The target was a response regulatory domain-containing protein from Candidatus Campbellbacteria.

Target sequence: MKKTILIIEDFAELLRLWKKLLSNEAFVLTAETLQQAEELFQRHKKEIDLIAVDGEVNGPVNNTVILIKKITEEFPSAKILAISGDDNNNKILINAGCGHSVTKPDTWKKIAELLA

Starting antibody Fv, with heavy and light chains each numbered sequentially: VH: EVQLQESGPSLVKPSQTLSLTCSVTGDLVSRNLWSWIRKFPGNKLEYMGYILFLDYTGYHPSLKSRISITRDTSKNQHYLQLSSVTTEDTATYYCANFSLKYWGEGTLVTVSA VL: DIVLTQSPATLSVTPGDSVSLSCRASQSVDTRLHWYQQKSHESPRLLIKYASYLESGIPSRFSGSGSGTDFTLSINSVETEDFGMYFCQQSKEANPTFGGGTKLEIK

Co-folded model of the target and the binder:
């Protein structure tokens, strides 16, 4: 059975590329805004096996921390992957509840690894 | 700190190919997404295109028949080629990261007979 | 393509004046609108991202507001170092576009 992932990223072409690269391995839900991310999470949280979240979505650095904490509180077993190009920002996202971190070029490989 | 530096000829003849190099320090070309932008006389900026990992590219529609953006991760460089240039391609050319936060110094390229 | 129209084209002010620069989009860009400063012989410098978020290292006299199609960059008490060109840029589309610029010059 294919696993379901939610990828939260404000750059639509990167989401499209990640969805294309991962389509044989997972059902890929994508959100370009924090509002879309919240809606998809609430609708699908019992189905989602992995959430990949950029530290910055249409706003300041680490503006996804509140969402990450909410996911961790509502769904403690969720696997959450932080996407950032900066080690210090990744540490902040890890402290918020992400169990893993990755840079953008390596994101799709890390997702595939975590689904295995 | 990420630093970008454009290099290439400052004068190109019409119908030739303009070729520019962006040298990156302070980051790896393999770890980021890269862009080219140009500024025409009269202060008009035009986004030309980008290159992602796995060499996926996206180009401005008006340029897509003439533009090529490539990279060489072993040299930590990315490149712009613009074929069949005319005097209307005279501009200052910048390389930048994808979010357009870090810009090179820019290089003026004049297309003239 | 999303067209960004900046006004005024030129704004002449005395240091100490407060000013507002306008950027209007031909269709909604939500909050994916960014502001740049470019001084003579320099590269563009990011000032404001996502309509209202001040970039690190930019003086607090700069601020941005707006969403959808109408956006404003404000400079409270212009300093001599602020003279130059200001551009808006949208990132809603895969290939972003820039406004035509506003030149801020000394009166």
């Amino acid at each position: 059975m294919k696993k379901t992932i939610l990828i939260i990223e404000d750059f639509a072409e990167l989401l499209r590329l990640w969805k294309k690269l991962l389509s044989n391995e997972a059902f890929v839900l994508t959100a370009e805004t924090l509002q879309q991310a919240e809606e998809l999470f609430q609708r699908h949280k019992k189905e989602i096996d992995l959430i990949a979240v950029d530290g910055e979505v249409n706003g300041p650095v680490n503006n996804t921390v509140i969402l990450i904490k909410k996911i961790t509180e509502e769904f403690p077993s969720a696997k959450i992957l932080a996407i950032s190009g900066d080690d210090n920002n990744n540490k902040i996202l890890i402290n918020a509840g992400c169990g893993h971190s990755v840079t953008k070029p390596d994101t799709w490989k890390k997702i595939a690894e975590l689904l295995a | 700190e990420v630093q970008l530096q454009e290099s290439g000829p400052s004068l190109v003849k019409p119908s030739q190919t303009l070729s520019l190099t962006c040298s990156v320090t302070g980051d790896l070309v393999s770890r980021n997404l890269w862009s080219w932008i140009r500024k025409f006389p009269g202060n008009k900026l035009e986004y030309m295109g980008y290159i992602l990992f796995l060499d996926y590219t996206g180009y401005h529609p008006s340029l897509k028949s003439r533009i090529s953006i490539t990279r060489d991760t072993s040299k930590n460089q990315h490149y712009l080629q613009l074929s069949s240039v005319t005097t209307e391609d005279t501009a200052t050319y910048y390389c930048a990261n994808f979010s357009l936060k870090y810009w090179g110094e820019g290089t003026l390229v004049t297309v003239s007979a | 393509d999303i067209v960004l129209t900046q006004s005024p084209a030129t704004l002449s002010v005395t240091p100490g004046d407060s000013v507002s620069l306008s950027c209007r989009a031909s269709q909604s860009v939500d909050t994916r609108l960014h502001w740049y400063q470019q001084k003579s012989h320099e590269s563009p410098r990011l000032l404001i991202k996502y309509a209202s978020y001040l970039e690190s290292g930019i003086p607090s006299r700069f601020s941005g507001s707006g969403s959808g199609t109408d956006f404003t960059l404000s400079i409270n008490s212009v300093e001599t170092e602020d003279f130059g060109m200001y551009f808006c840029q949208q990132s809603k589309e895969a290939n972003p576009t820039f406004g035509g610029g506003t030149k801020l010059e000394i009166k």

All structures and binding outcomes here were computed predictions, and none was checked by experiment.

## Design 1: heavy 53

We began with heavy Phe53Asn, and predicted binding was reduced. The phenylalanine had rested on a hydrophobic target patch of Leu14, Leu17, Trp18, Pro105 and Trp108. Asparagine kept only Pro105, hydrogen bonding to its backbone, while heavy Arg31 gained a salt bridge with target Asp87. In this setting, those polar gains apparently did not repay the lost packing.

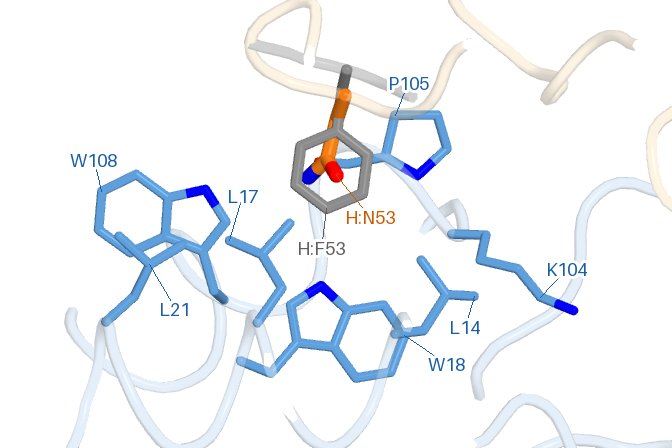
Heavy Phe53Asn, with the old side chain gray, the new one orange, and target residues including Leu14, Trp18 and Pro105 blue. Only one of the repeated predictions is pictured each time, with dashes for its possible hydrogen bonds; some don't hold up in repeat predictions, and the text doesn't count them.

## Design 2: heavy 32 and 98

Heavy Asn32His with heavy Phe98His scored above the starting antibody and became the current lead. Position 32 gave up a faint touch on target Pro105, and histidine 98 lay against target Phe11, as phenylalanine had. Heavy Leu52 also came to rest on that target ring. The added packing may have helped, though neither swap could be credited alone.

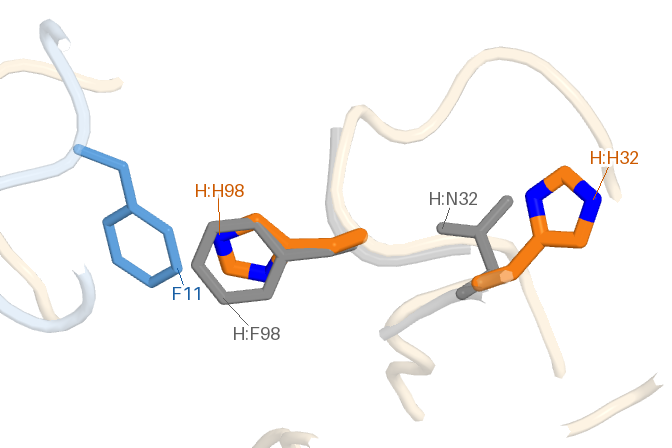
Heavy Phe98His and Asn32His, shown with target Phe11.

## Design 3: heavy 30 and 52

With heavy Ser30His and heavy Leu52Phe, computed binding went down. Position 30 only grazed target Pro105 either way. At 52, phenylalanine kept target Leu17 but traded target Phe11 for Leu14, so the rigid ring may have fitted less well than leucine.

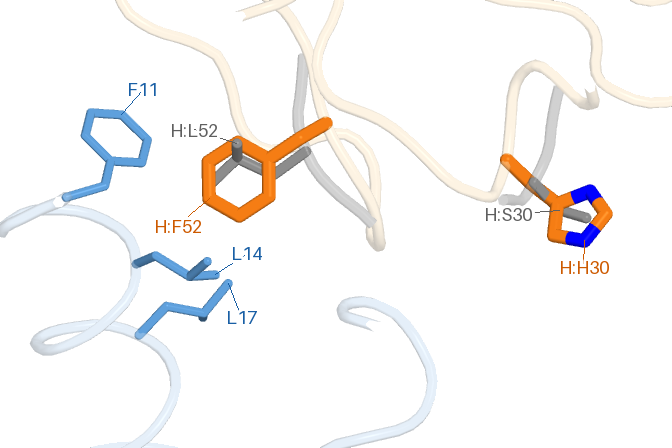
Heavy Leu52Phe and Ser30His, with target Phe11, Leu14 and Leu17.

## Design 4: heavy 30 and 56

Next came heavy Ser30Leu and heavy Tyr56Arg, which scored below the current lead. Leucine 30 found no lasting contact. Arginine 56 still reached target Leu17, but put a positive charge near target Arg16 and Lys20, where repulsion was a plausible cost. Farther away, light Arg32 lost target Asn58, and light Ala94 lost target Glu13.

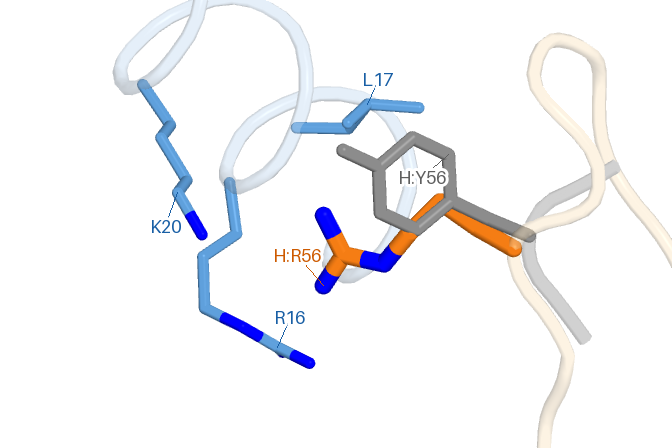
Heavy Tyr56Arg, with target Arg16, Leu17 and Lys20.

## Design 5: heavy 33

The single swap heavy Leu33Met increased predicted affinity and joined the two histidines in the current lead. Leucine had touched target Phe11, while methionine reached both Phe11 and Leu14, probably because its longer, flexible chain could follow this nonpolar surface. Its neighbors shifted too. Heavy Leu52 gained target Glu13, and heavy Phe53 gained target Lys104 while leaving Leu17, Trp18 and Trp108.

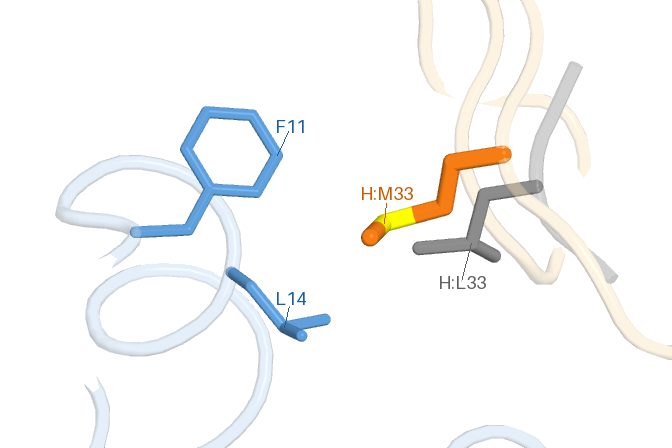
Heavy Leu33Met, with target Phe11 and Leu14.

## Design 6: heavy 52 and light 53

Heavy Leu52Ala with light Tyr53Asn was far inferior by the score. Alanine lost the leucine's packing against target Phe11 and Glu13, and merely brushed Leu17. The tyrosine had lain over target Gly59 and Pro60, a loop that asparagine only skimmed. Thinning two separate patches at once probably explained the size of the drop.

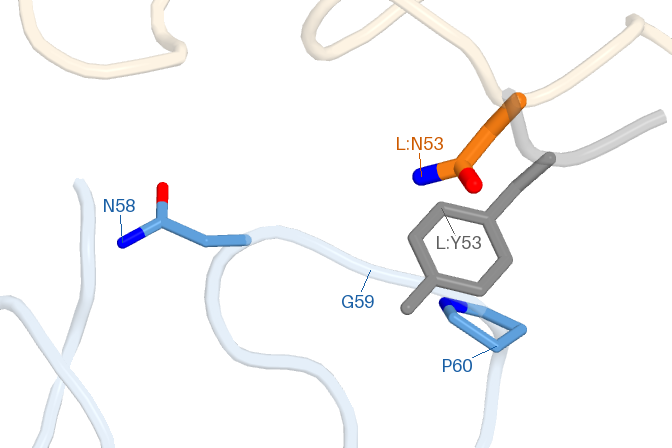
Light Tyr53Asn, with target Asn58, Gly59 and Pro60.

## Design 7: heavy 31 and 54

After heavy Arg31His and heavy Leu54Asp, predicted affinity decreased. Position 31 remained at the fringe of target Pro105. Aspartate 54 exchanged packing on target Leu21 for a hydrogen bond to target Trp108, and heavy Leu52 picked up target Leu17. Placing a charge beside nonpolar residues may have cost more than the bond returned.

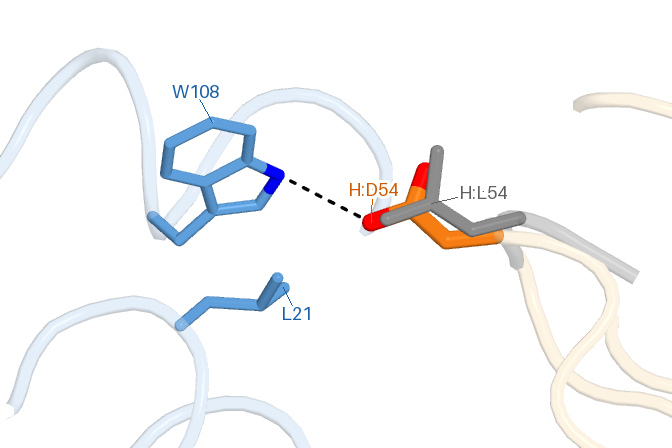
Heavy Leu54Asp, with target Leu21 and Trp108.

## Design 8: heavy 53 and light 32

Heavy Phe53Leu and light Arg32Lys together scored below the current lead. Leucine held on to target Leu14 and Pro105, and touched Leu17 in place of Lys104. The lysine, though still positive, lost the salt bridge with target Glu32. Either swap could have been responsible.

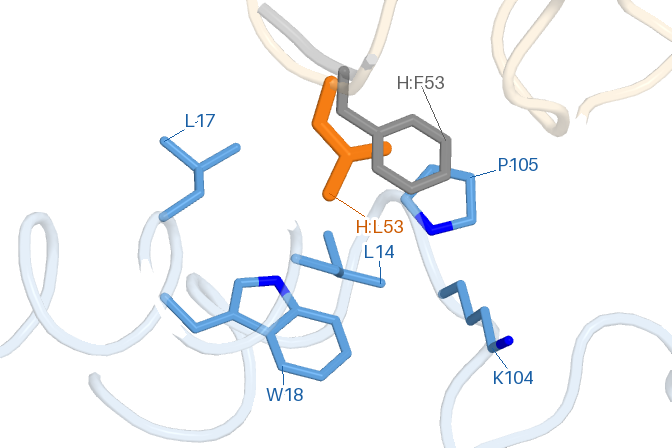
Heavy Phe53Leu, with target residues including Leu14, Leu17, Lys104 and Pro105.

## Design 9: heavy 54 and light 53

When heavy Leu54Phe was paired with light Tyr53Ser, computed binding went down sharply. Phenylalanine kept target Leu21 and added target Trp108. Serine, however, left target Gly59 and scarcely reached Pro60. Losing the light chain's ring seemed the likelier cause, as in design 6, although neither design isolated it.

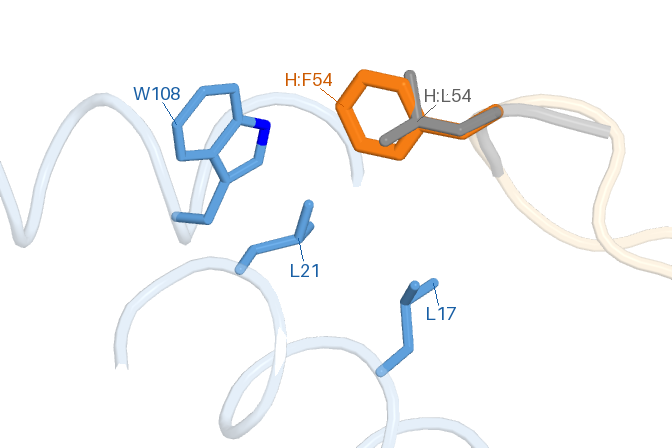
Heavy Leu54Phe, with target Leu17, Leu21 and Trp108.

## Design 10: heavy 53

Heavy Phe53Asn returned, now on the current lead, and predicted binding was greatly reduced. Asparagine again touched target Pro105 and bonded to its backbone, but the ring's contacts with target Leu14 and Lys104 disappeared, and heavy Leu52 lost target Glu13. Unlike in design 1, no new salt bridge formed, which may explain the steeper fall.

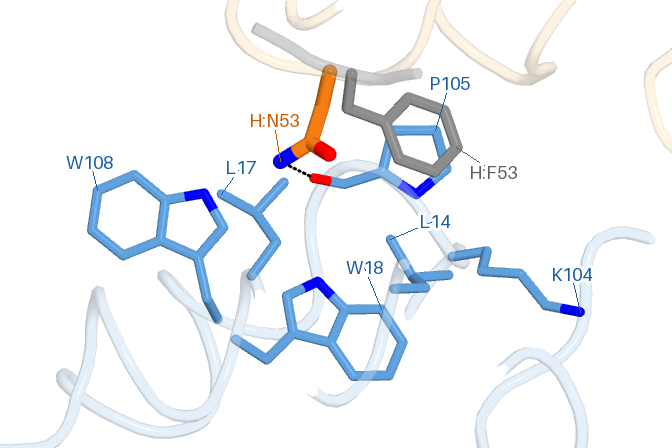
Heavy Phe53Asn, with target residues including Leu14, Lys104 and Pro105.

## Design 11: light 53

Light Tyr53His, on its own, was inferior by the score. The smaller ring stayed on target Pro60 but no longer covered Gly59, while heavy Leu52 gained target Leu17. Glycine leaves the backbone exposed, and this loop appeared to favor a ring broad enough to span both residues.

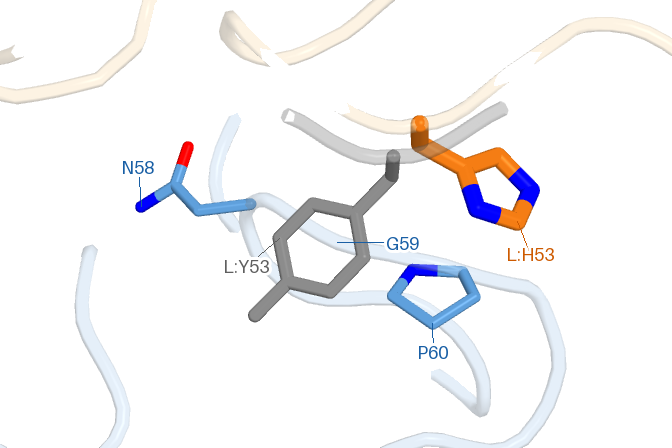
Light Tyr53His, with target Asn58, Gly59 and Pro60.

## Design 12: light 54

One residue along, light Leu54Pro left predicted binding essentially unchanged. Neither leucine nor proline made a persistent contact with the target, which was consistent with that result. The swap was not carried forward.

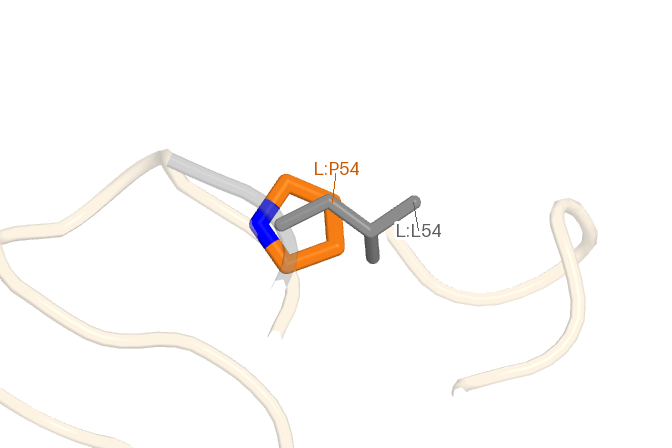
Light Leu54Pro, with no target residue near enough to be drawn.

## Design 13: heavy 99 and light 53

Heavy Ser99Asn with light Tyr53Trp scored about level with the current lead, which stayed in place. Position 99 had no stable contact before or after. Tryptophan covered target Gly59 and Pro60 as tyrosine had, suggesting that another broad ring could serve. Heavy Tyr50 gained a hydrogen bond to target Glu13 and heavy Leu52 reached target Leu17, without evident net benefit.

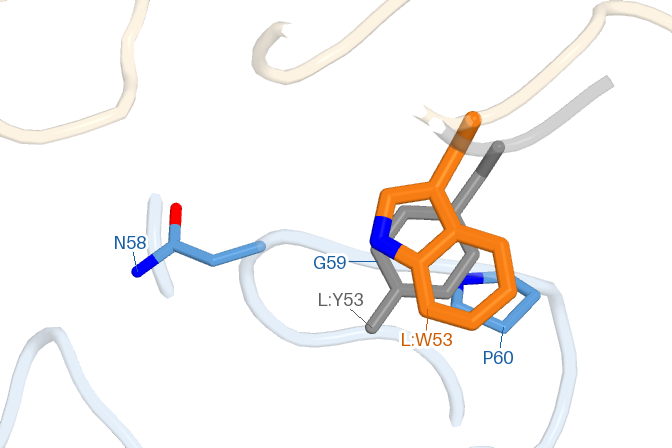
Light Tyr53Trp, with target Asn58, Gly59 and Pro60.

## Design 14: heavy 52 and light 32

Combining heavy Leu52Ala with light Arg32Lys decreased predicted affinity. This time lysine preserved the salt bridge with target Glu32. Alanine lost target Phe11 and Glu13 and found nothing in their place, so the missing bulk at heavy 52 was the more likely cause.

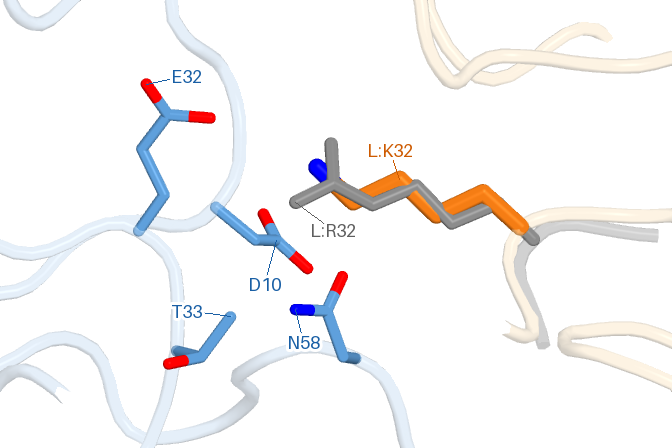
Light Arg32Lys, with target Asp10, Glu32, Thr33 and Asn58.

## Design 15: heavy 53 and light 32

Heavy Phe53Asp with light Arg32Gln scored far below the current lead. The complex could not be modelled reliably, so there were no new contacts to interpret. The swaps removed both the ring that had met target Leu14, Lys104 and Pro105 and the charge that had paired with target Glu32, perhaps loosening two anchors together.

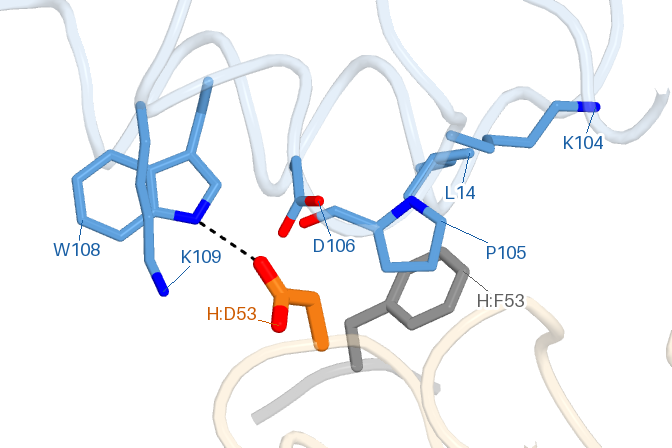
Heavy Phe53Asp, with target residues including Leu14, Lys104, Pro105 and Asp106.

## Design 16: heavy 53 and 54

With heavy Phe53Asn and heavy Leu54Pro, predicted binding was improved, and both swaps entered the current lead. Asparagine replaced the ring's packing with the familiar hydrogen bond to the backbone of target Pro105. Proline gave up target Leu21 and had no steady partner, and heavy Leu52 left target Phe11 and Glu13.

Other residues gained ground. Heavy Arg31 formed a salt bridge with target Asp87 and leaned on target Thr103, while heavy His32 settled against target Gly85. Since the asparagine alone had scored far below the same lead, adding proline made the difference. Its constrained backbone may have reshaped the loop so that these contacts could work together, though it was never tried without the asparagine.

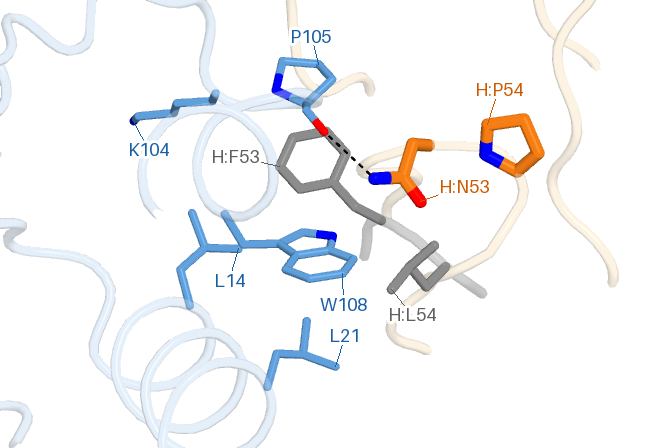
Heavy Phe53Asn and Leu54Pro, with target Leu14, Leu21, Lys104, Pro105 and Trp108.

## What the predictions favored

Design 16 was the best overall and scored far above the start. It carried heavy Asn32His, Leu33Met, Phe53Asn, Leu54Pro and Phe98His, with the light chain unchanged.

Final sequence: VH: EVQLQESGPSLVKPSQTLSLTCSVTGDLVSRHMWSWIRKFPGNKLEYMGYILNPDYTGYHPSLKSRISITRDTSKNQHYLQLSSVTTEDTATYYCANHSLKYWGEGTLVTVSA VL: DIVLTQSPATLSVTPGDSVSLSCRASQSVDTRLHWYQQKSHESPRLLIKYASYLESGIPSRFSGSGSGTDFTLSINSVETEDFGMYFCQQSKEANPTFGGGTKLEIK

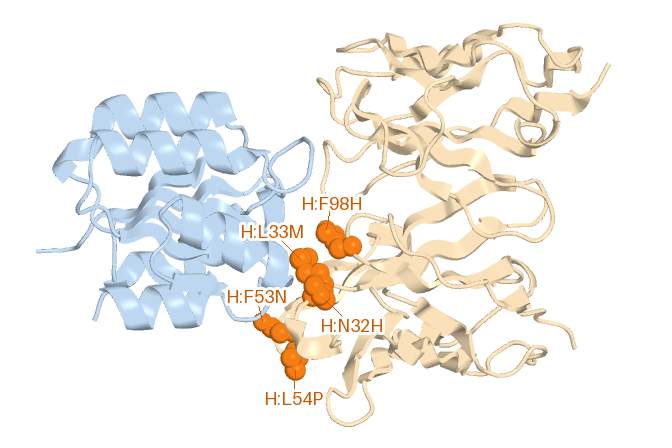
The whole final complex, with the target pale blue, the binder pale orange and side chains that differ from the start as orange spheres.

In this confidently modelled complex, heavy Met33, Tyr50, Leu52, Tyr56 and His98 shared the target surface formed by Phe11, Leu14, Leu17 and Leu21. The predictions favored a flexible nonpolar chain at heavy 33, and leucine at heavy 52, where smaller and larger residues appeared only in pairs that scored below the current lead. Polar contacts flanked this core, with positive heavy Arg31 at target Asp87 and heavy Asn53 at the backbone of target Pro105. That asparagine was favored only with proline at heavy 54; otherwise phenylalanine was preferred.

On the light chain, Arg32 and Lys49 supplied positive charges for target Glu32 and Glu56, and Tyr50 hydrogen bonded to target Asp10, although light 49 and 50 were never varied. Light 53 called for a broad aromatic ring over target Gly59 and Pro60.

The predictions argued against shrinking that ring and, less firmly because the swaps came in pairs, against aspartate at heavy 53 or 54, loss of the charge at light 32, and a positive charge at heavy 56 beside target Arg16 and Lys20.